# Substitutions in an antibody Fv modelled against the toxin RelE

The target was the bacterial addiction module toxin RelE: MVRIFVQTLSYMKLLDEKNITGLQEMIEDIILKNPHAGDVIPGLGGLRKLRVADPNRKKGKRGGLRILYLDVPKRELIYLIYLYGKDESENISNDVKKRIFTLVKAIKGE

The starting binder was an antibody Fv: VH: QVQLQQSGPELVRPGVSVKISCKGSGYDIKYHYMHWVKQSHAESLEWIGVISLFEDYLNYNQKFKDKATMTVDISSSTAYLELARLTSEDSAIYYCARSPIYEAYFDYWGQGTLVTVSS VL: DIVMTQTPKFLLVSAGDKVTITCKASQSVNYQLTWYQQKPGQSPKLLIYYAFRRAAGVPDRFTGSGYGTDFTFTISTVQAEDLAVYFCQQTFIIPMTFGGGTKVEIK

Backbone model:
């Protein structure tokens, strides 16, 4: 099964802000090894949440990274939508959820 | 049909500022971003930045952060690019171009605005 | 910044010839590589996105291929109206960057 990873503009900005060498390659490798690695988030159009360890975080600290992605099998694409640290936001705000849902709708052609 | 209509050419002296407009029509602005691109000559394109006409989102190419200011007027579906303290190096054609909000390929471009800075 | 090196800078060809343009990225951009056509006096026009997908209305003589750092754009049978400058663009890492362009002229 072939998949093409696409970084959305919002994801690119968030990835750049993290400034972690090799992070994008690590995320892609995890998803390629298990395309269902992330849990489906209810109500967000099939968006998945992947939990990964932050390679710059030390043992014993709260945190890790959350990657929101959308698998679009018909087009053989995986969209990387959003990225955040666990300790930065326990809950994504309603405004952010609305923006992510708009992004998912744009991708699906709704 | 999709249209991106830019303001007309500018002939200005060094040291002044210029503000270029780009009015979008024929599409749903919540599903697209607006980008600005500088073309200094036929084979030189540079991305200036991206701004949303719908949400609070913008990002600059760091090369242009002290030269360019991007703003929007949501009610008129118009994006603006302001260029400060112009020099001859700012003489170029400036394009607005839209992308989907999920990727930065530019599926429609404005006609371009020629900025000429004469000494 | 990712440097996009585009070759050749200039091609003079006959109608019916095959045109091949290459674009090399200084680091991987996966498939987020776009090709534009700019005819004289016009704005750029989207031809290819995601390295190989044609935009709506683009004739099938225009194709793209590649992954990572090495990308190829091909016009299988060049026509007179294909006289233009062609640009690649990476959209994988901010800032988005363009190749230096390839001018294609028809003799």
């Amino acid at each position: 099964m072939v998949r093409i990873f696409v970084q959305t503009l919002s994801y690119m900005k968030l990835l750049d802000e993290k400034n972690i060498t090799g992070l994008q390659e690590m995320i892609e490798d995890i998803i390629l090894k298990n395309p269902h690695a992330g849990d489906v988030i209810p109500g967000l159009g099939g968006l998945r949440k992947l939990r990964v360890a932050d390679p710059n975080r030390k043992k014993g600290k709260r945190g890790g990274l959350r990657i929101l992605y959308l698998d679009v099998p018909k087009r053989e694409l995986i969209y990387l939508i959003y990225l955040y640290g666990k300790d930065e936001s326990e809950n994504i705000s309603n405004d952010v959820k609305k923006r992510i849902f708009t992004l998912v709708k744009a991708i699906k052609g709704e | 049909q999709v249209q991106l209509q830019q303001s007309g050419p500018e002939l200005v002296r060094p040291g002044v500022s210029v503000k270029i407009s780009c009015k979008g029509s024929g599409y749903d602005i919540k599903y697209h971003y607006m980008h600005w691109v500088k073309q200094s000559h036929a084979e030189s394109l540079e991305w200036i930045g991206v701004i949303s006409l719908f949400e609070d989102y913008l990002n600059y190419n760091q090369k242009f952060k002290d030269k360019a200011t991007m703003t929007v007027d949501i009610s008129s579906s118009t994006a603006y690019l302001e260029l400060a303290r112009l020099t001859s190096e700012d003489s170029a054609i400036y394009y607005c171009a839209r992308s989907p909000i999920y990727e930065a390929y530019f599926d429609y471009w404005g006609q371009g605005t020629l900025v000429t800075v004469s000494s | 910044d990712i440097v996009m090196t585009q070759t050749p800078k200039f091609l003079l060809v006959s109608a019916g010839d095959k045109v091949t343009i290459t674009c090399k990225a200084s680091q991987s951009v996966n498939y987020q590589l776009t090709w534009y056509q700019q005819k004289p006096g016009q704005s750029p026009k989207l031809l290819i996105y995601y390295a190989f997908r044609r935009a709506a209305g683009v004739p099938d003589r225009f194709t793209g291929s590649g992954y990572g750092t090495d990308f190829t754009f091909t016009i299988s049978t060049v026509q007179a109206e294909d006289l233009a400058v062609y640009f690649c663009q990476q959209t994988f890492i901010i800032p988005m960057t363009f190749g230096g362009g390839t001018k294609v002229e028809i003799k």

The site comprised strands bearing Ile4, Val6, Gln7, Leu77 and Tyr79, and helical stretches bearing Leu9 to Lys13, Gln24 to Glu28, and Arg99 to Ile107. Numbering runs sequentially along each chain; residues marked heavy or light are the binder's, and all others the target's. The structures and binding changes described here were predicted by computation, and none was observed experimentally.

## Heavy Arg102 and light Tyr94

The first design had arginine in place of heavy Tyr102, which lay against Tyr79, Ala106 and Ile107, and tyrosine in place of light Ile94, which touched Met12. The pair appeared to leave predicted affinity lower, and the starting design was retained. No reliable pose emerged, although a charged group would plausibly suit the largely nonpolar patch around Ile107 poorly.

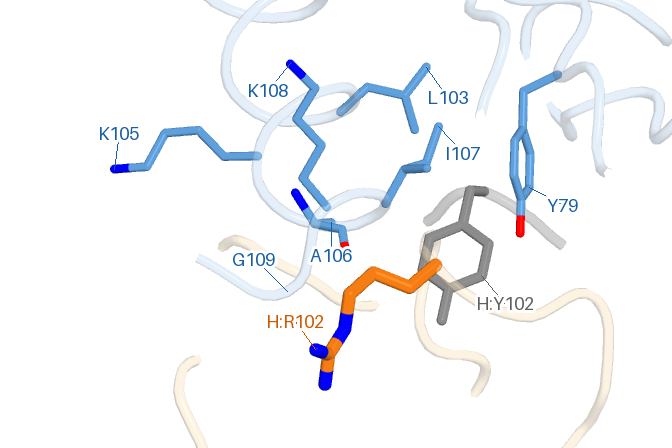
Arginine in place of heavy Tyr102, overlaid on the earlier pose near Tyr79, Ala106 and Ile107, with the old side chain gray, the new orange and target residues blue. These views use one predicted model apiece and draw its polar contacts as dashes; the description keeps to bonds found in a majority of the models.

## Light His32 and light Lys53

Histidine stood in place of light Gln32, which touched Val6 and hydrogen-bonded to the Gln7 backbone, and lysine in place of light Arg53, which touched Leu77 and bonded to the Arg75 backbone. This binder was predicted to be far weaker than the starting design and was dropped. Both hydrogen bonds may have suffered, but the pose was too uncertain to tell.

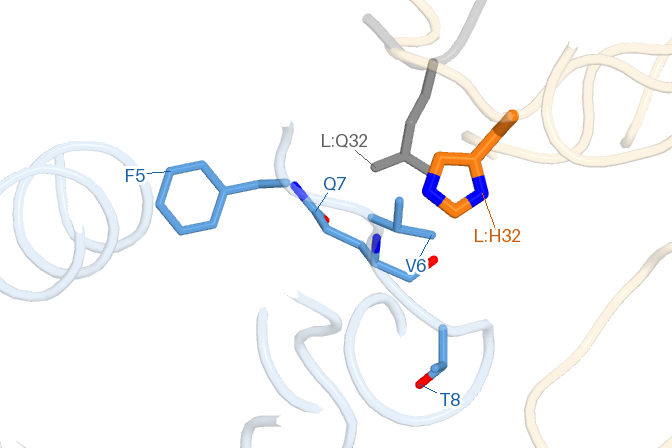
Histidine in place of light Gln32, beside Val6 and Gln7.

## Light His31

Histidine was introduced in place of light Tyr31, which rested on Ile4. On this prediction, binding would be stronger, and the design became the best so far. The smaller ring still met Ile4, while heavy Lys30 gained contact with Thr102 and heavy Tyr102 a hydrogen bond to Glu110. These distant changes suggested a shift in the pose, though the local contact did not explain the gain.

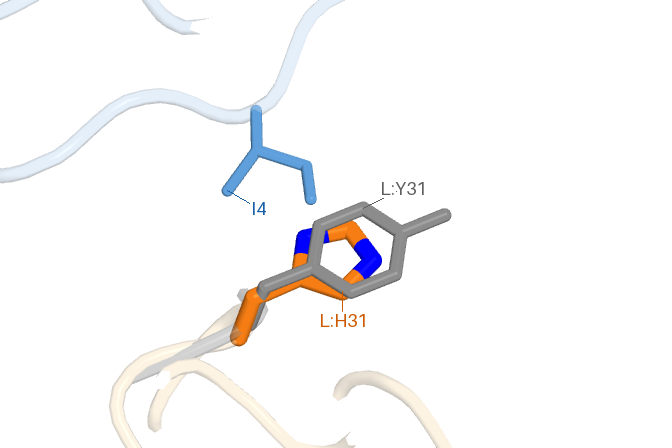
Histidine in place of light Tyr31, beside Ile4.

## Light Trp50 and light Arg93

This design had tryptophan in place of light Tyr50, which covered Val6 and Leu77 and hydrogen-bonded to Tyr79, and arginine in place of light Ile93, which grazed Met12. Predicted affinity seemed to stay where it was, and neither was kept. Tryptophan preserved the nonpolar contacts without the hydrogen bond, and light Arg53 lost its bond to Arg75. The new arginine bonded to Gln7 and touched Leu15, perhaps offsetting those losses.

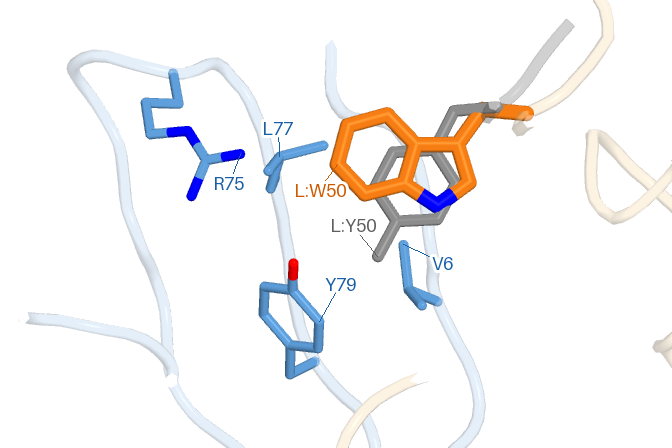
Tryptophan in place of light Tyr50, among Val6, Leu77 and Tyr79.

## Light Ser32

Serine was put in place of light Gln32, which lay against Val6 and Gln7 and bonded to the latter's backbone. The result was a stronger predicted binder than the best design so far, which it replaced. Serine only brushed Phe5, and the recently gained contacts with Thr102 and Glu110 disappeared, but light Tyr50 now reached Ile4. A short side chain may have let the neighbouring ring settle against the strand, outweighing the lost hydrogen bond.

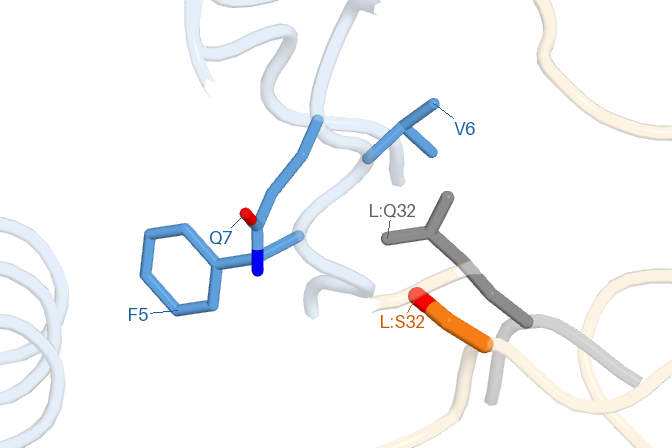
Serine in place of light Gln32, beside Phe5, Val6 and Gln7.

## Heavy Leu104 and light Leu94

Leucine was installed in place of both heavy Ala104, which touched Leu9, and light Ile94, which touched Met12. According to the model, the pair would strengthen binding, and both were carried forward. Each leucine contacted both Leu9 and Met12, probably burying this nonpolar helix face more fully, though their shares could not be separated. Elsewhere, heavy Phe54 gained Arg99 and Thr102 and heavy Glu55 bonded to Ser10, while heavy Tyr31 lost Ala106 and heavy Ile101 lost Thr102.

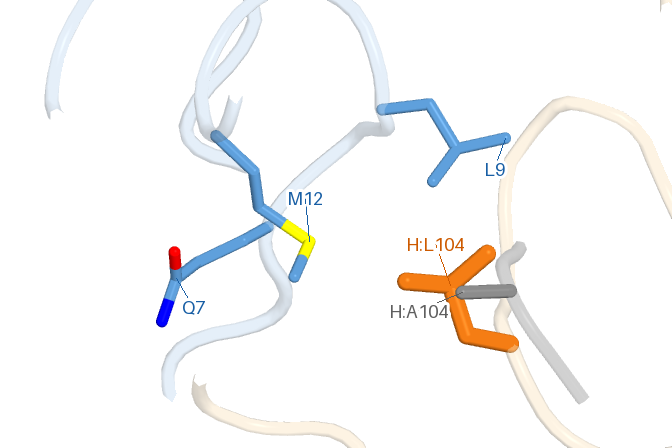
Leucine in place of heavy Ala104, near Leu9 and Met12.

## Light Tyr53

The next design carried tyrosine in place of light Arg53, which touched Leu77 and bonded to the Arg75 backbone. It would seem that this left predicted affinity lower, so arginine stayed. Tyrosine kept both interactions and added Ile4, so its own contacts did not account for the decline. The cost may have lain elsewhere, since light Tyr50 lost Leu77, heavy Phe54 lost Thr102, and heavy Glu55 traded its Ser10 bond for a salt bridge with Arg99.

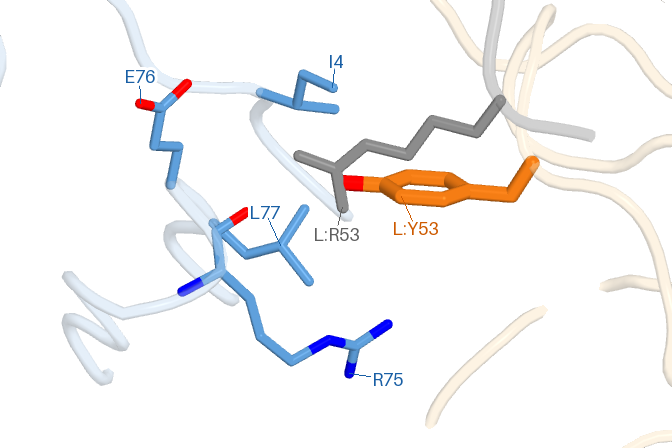
Tyrosine in place of light Arg53, near Ile4, Arg75 and Leu77.

## Heavy Leu55 and heavy Phe104

Leucine was set in place of heavy Glu55, the hydrogen-bond partner of Ser10, and phenylalanine in place of heavy Leu104, which adjoined Leu9 and Met12. This binder was predicted to be weaker than the best design so far and was discarded. The new leucine, unable to bond through its side chain, only skimmed Arg99 and Leu103, while phenylalanine added bulk without new partners. Either could have been responsible.

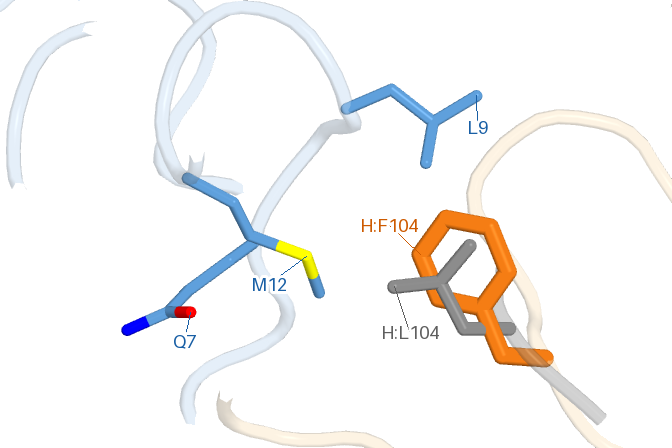
Phenylalanine in place of heavy Leu104, near Leu9 and Met12.

## Light Ala91 and light Lys94

Here alanine stood in place of light Thr91, which scarcely reached Met12, and lysine in place of light Leu94, which met Leu9 and Met12. On this prediction, binding would weaken, and the pair was set aside. Alanine remained marginal, lysine kept only Met12, and heavy Ile101 lost Leu103. A charge beside the nonpolar helix face may have cost more than was recovered by new interactions, including a salt bridge between light Arg53 and Glu76.

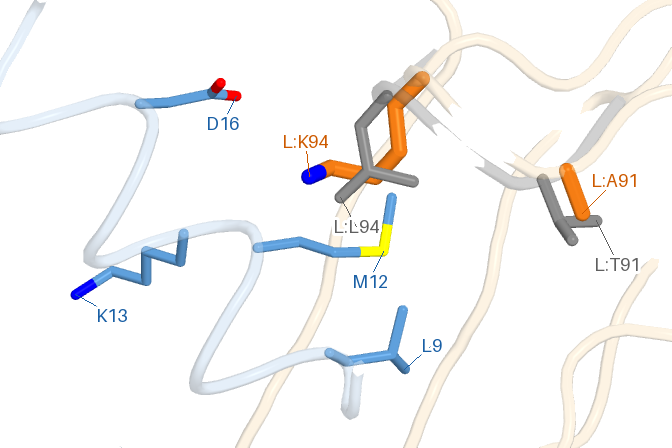
Lysine in place of light Leu94 and alanine in place of light Thr91, near Leu9 and Met12.

## Heavy Ala33

Alanine was tried in place of heavy Tyr33, whose ring leaned on Leu9. The substitution appeared to leave predicted affinity about where it was, and was not adopted. Alanine hardly reached Leu9, but heavy Glu55 came into contact with it, which may have compensated for the missing ring.

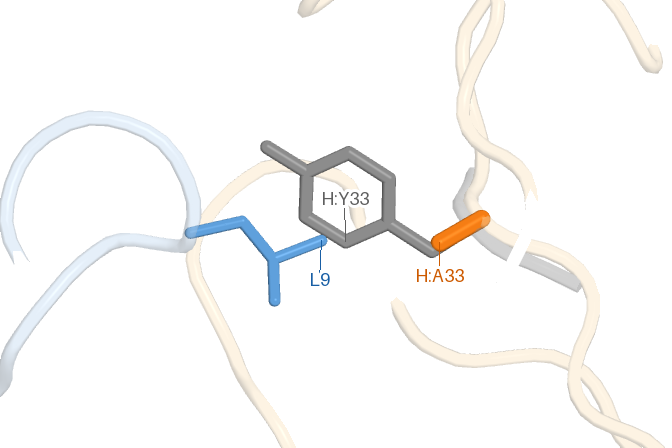
Alanine in place of heavy Tyr33, beside Leu9.

## Heavy Ile50 and light Tyr94

This design had isoleucine in place of heavy Val50, which touched Leu9, and tyrosine in place of light Leu94, which spanned Leu9 and Met12. It was a far weaker predicted binder than the best design so far and was abandoned. Isoleucine still met Leu9, whereas tyrosine retained only Met12. Two enlarged side chains may have crowded this helix. Light Tyr94 had also featured in an earlier decline, but was never tested alone.

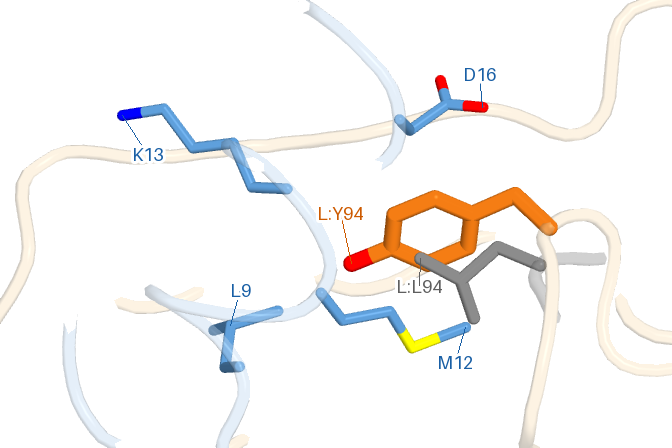
Tyrosine in place of light Leu94, near Leu9, Met12 and Lys13.

## Heavy Tyr54 and heavy Phe57

Tyrosine was placed instead of heavy Phe54, which lay on Arg99 and Thr102, and phenylalanine in place of heavy Tyr57, which lay on Leu9 and Lys13. By the model's account, binding would be little different, and neither was retained. Phenylalanine kept both partners, suggesting that the hydroxyl was dispensable. The new tyrosine made no lasting contact and the Ser10 bond was lost, but other heavy-chain residues gained Thr102, Ala106 and Tyr79, possibly in compensation.

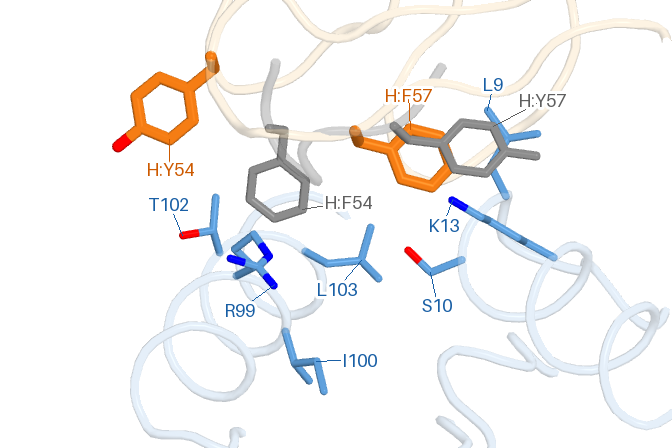
Phenylalanine in place of heavy Tyr57 and tyrosine in place of heavy Phe54, near Leu9, Lys13, Arg99 and Thr102.

## Heavy Ile57 and light Gly30

Isoleucine was introduced in place of heavy Tyr57, the neighbour of Leu9 and Lys13, and glycine in place of light Asn30, which hydrogen-bonded to Glu28. Predicted affinity seemed essentially unchanged, and the best design so far stood. Isoleucine preserved both contacts, while glycine made no consistent one. Unless the effects cancelled, neither the ring nor the hydrogen bond contributed much.

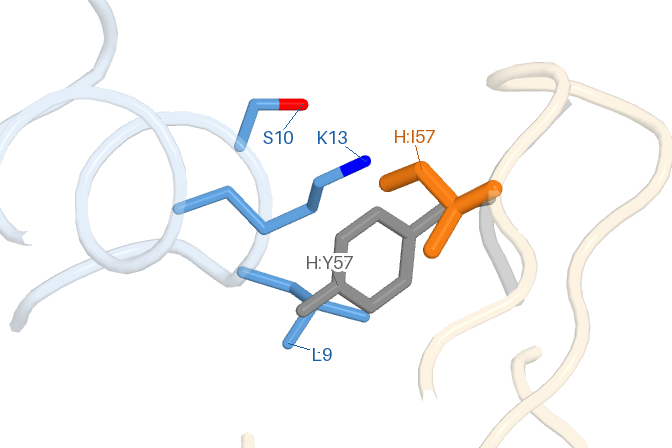
Isoleucine in place of heavy Tyr57, beside Leu9 and Lys13.

## Heavy His33 and light Arg92

Histidine stood in place of heavy Tyr33, which touched Leu9, and arginine in place of light Phe92, which rested against Gln7 and Gln24. This binder was predicted to be stronger than the best design so far and succeeded it. Histidine maintained the Leu9 contact, arginine formed a salt bridge with Glu28, and heavy Glu55 settled against Ser10. A positive charge probably suited this polar, acidic patch better than a phenyl ring, although neither substitution was made alone.

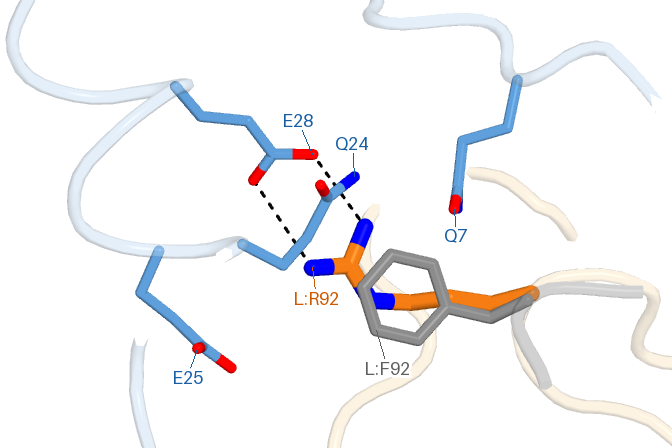
Arginine in place of light Phe92, near Gln7, Gln24, Glu25 and Glu28.

## Heavy Ile57 and light Thr93

Isoleucine again stood in place of heavy Tyr57, which contacted Leu9 and Lys13, now with threonine in place of light Ile93, at the fringe of Met12. On this prediction, binding would be much the same, and neither was kept. Isoleucine held Leu9 and exchanged Lys13 for Ser10, while threonine remained peripheral. Both positions therefore seemed tolerant.

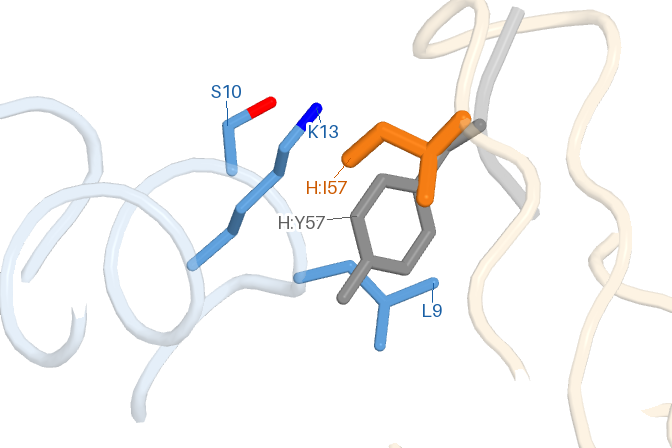
Isoleucine in place of heavy Tyr57, near Leu9, Ser10 and Lys13.

## Heavy Asp101 and light Leu93

Aspartate was put in place of heavy Ile101, which sat against Leu103, and leucine in place of light Ile93, which grazed Met12. The pair appeared to leave predicted affinity lower and was rejected. Aspartate made only glancing contact with Leu103 and Ala106, and heavy Tyr31 lost Thr102, although light Arg92 gained a salt bridge with Glu25. Since leucine stayed peripheral, a carboxylate facing a nonpolar surface was the likelier cause.

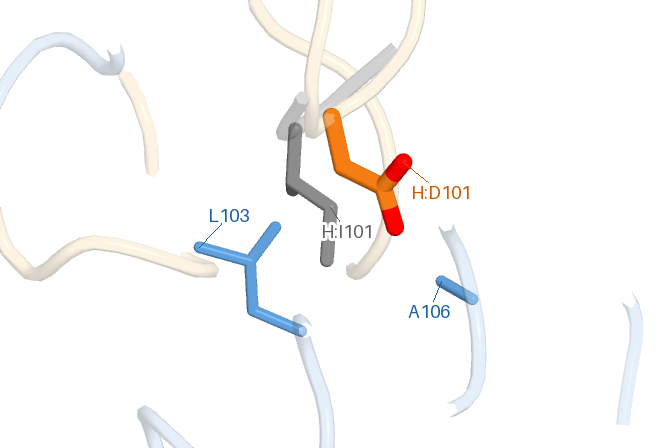
Aspartate in place of heavy Ile101, near Leu103 and Ala106.

## The final design and the preferences of the site

The best design overall carried heavy His33 and Leu104 with light His31, Ser32, Arg92 and Leu94. Its interface was modelled with confidence, and it was predicted to bind far better than the starting Fv.

Its sequence was: VH: QVQLQQSGPELVRPGVSVKISCKGSGYDIKYHHMHWVKQSHAESLEWIGVISLFEDYLNYNQKFKDKATMTVDISSSTAYLELARLTSEDSAIYYCARSPIYELYFDYWGQGTLVTVSS VL: DIVMTQTPKFLLVSAGDKVTITCKASQSVNHSLTWYQQKPGQSPKLLIYYAFRRAAGVPDRFTGSGYGTDFTFTISTVQAEDLAVYFCQQTRILPMTFGGGTKVEIK

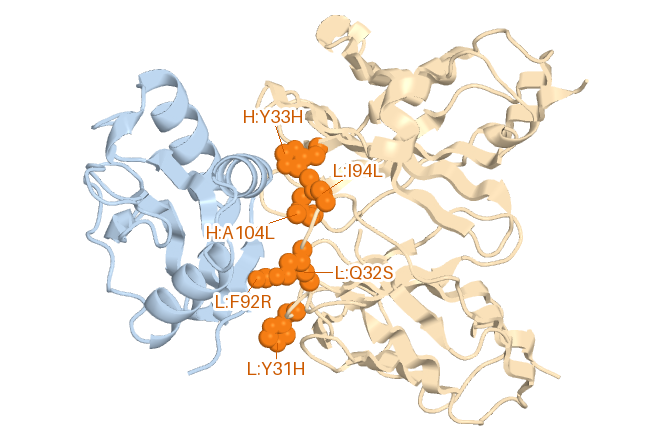
The final complex, with the target pale blue, the binder pale orange and side chains differing from the start as orange spheres.

The predictions favored nonpolar cover for Leu9 and Met12, with leucine at heavy 104 and light 94 and valine at heavy 50. The helix bearing Leu103 and Ile107 was best served by heavy Ile101 and Tyr102. Along the strands, they favored histidine at light 31, a small serine at light 32, a ring at light 50 over Ile4, Val6 and Leu77, and arginine at light 53 by the Arg75 backbone. The preferred polar pairings were heavy Glu55 with Ser10 and light Arg92 with Glu28, while heavy 33, heavy 57 and light 93 accepted varied side chains.

They disfavored tyrosine at light 53 and, on the evidence of paired substitutions only, charge at heavy 101, heavy 102 or light 94, larger rings at light 94 or heavy 104, and histidine at light 32 together with lysine at light 53.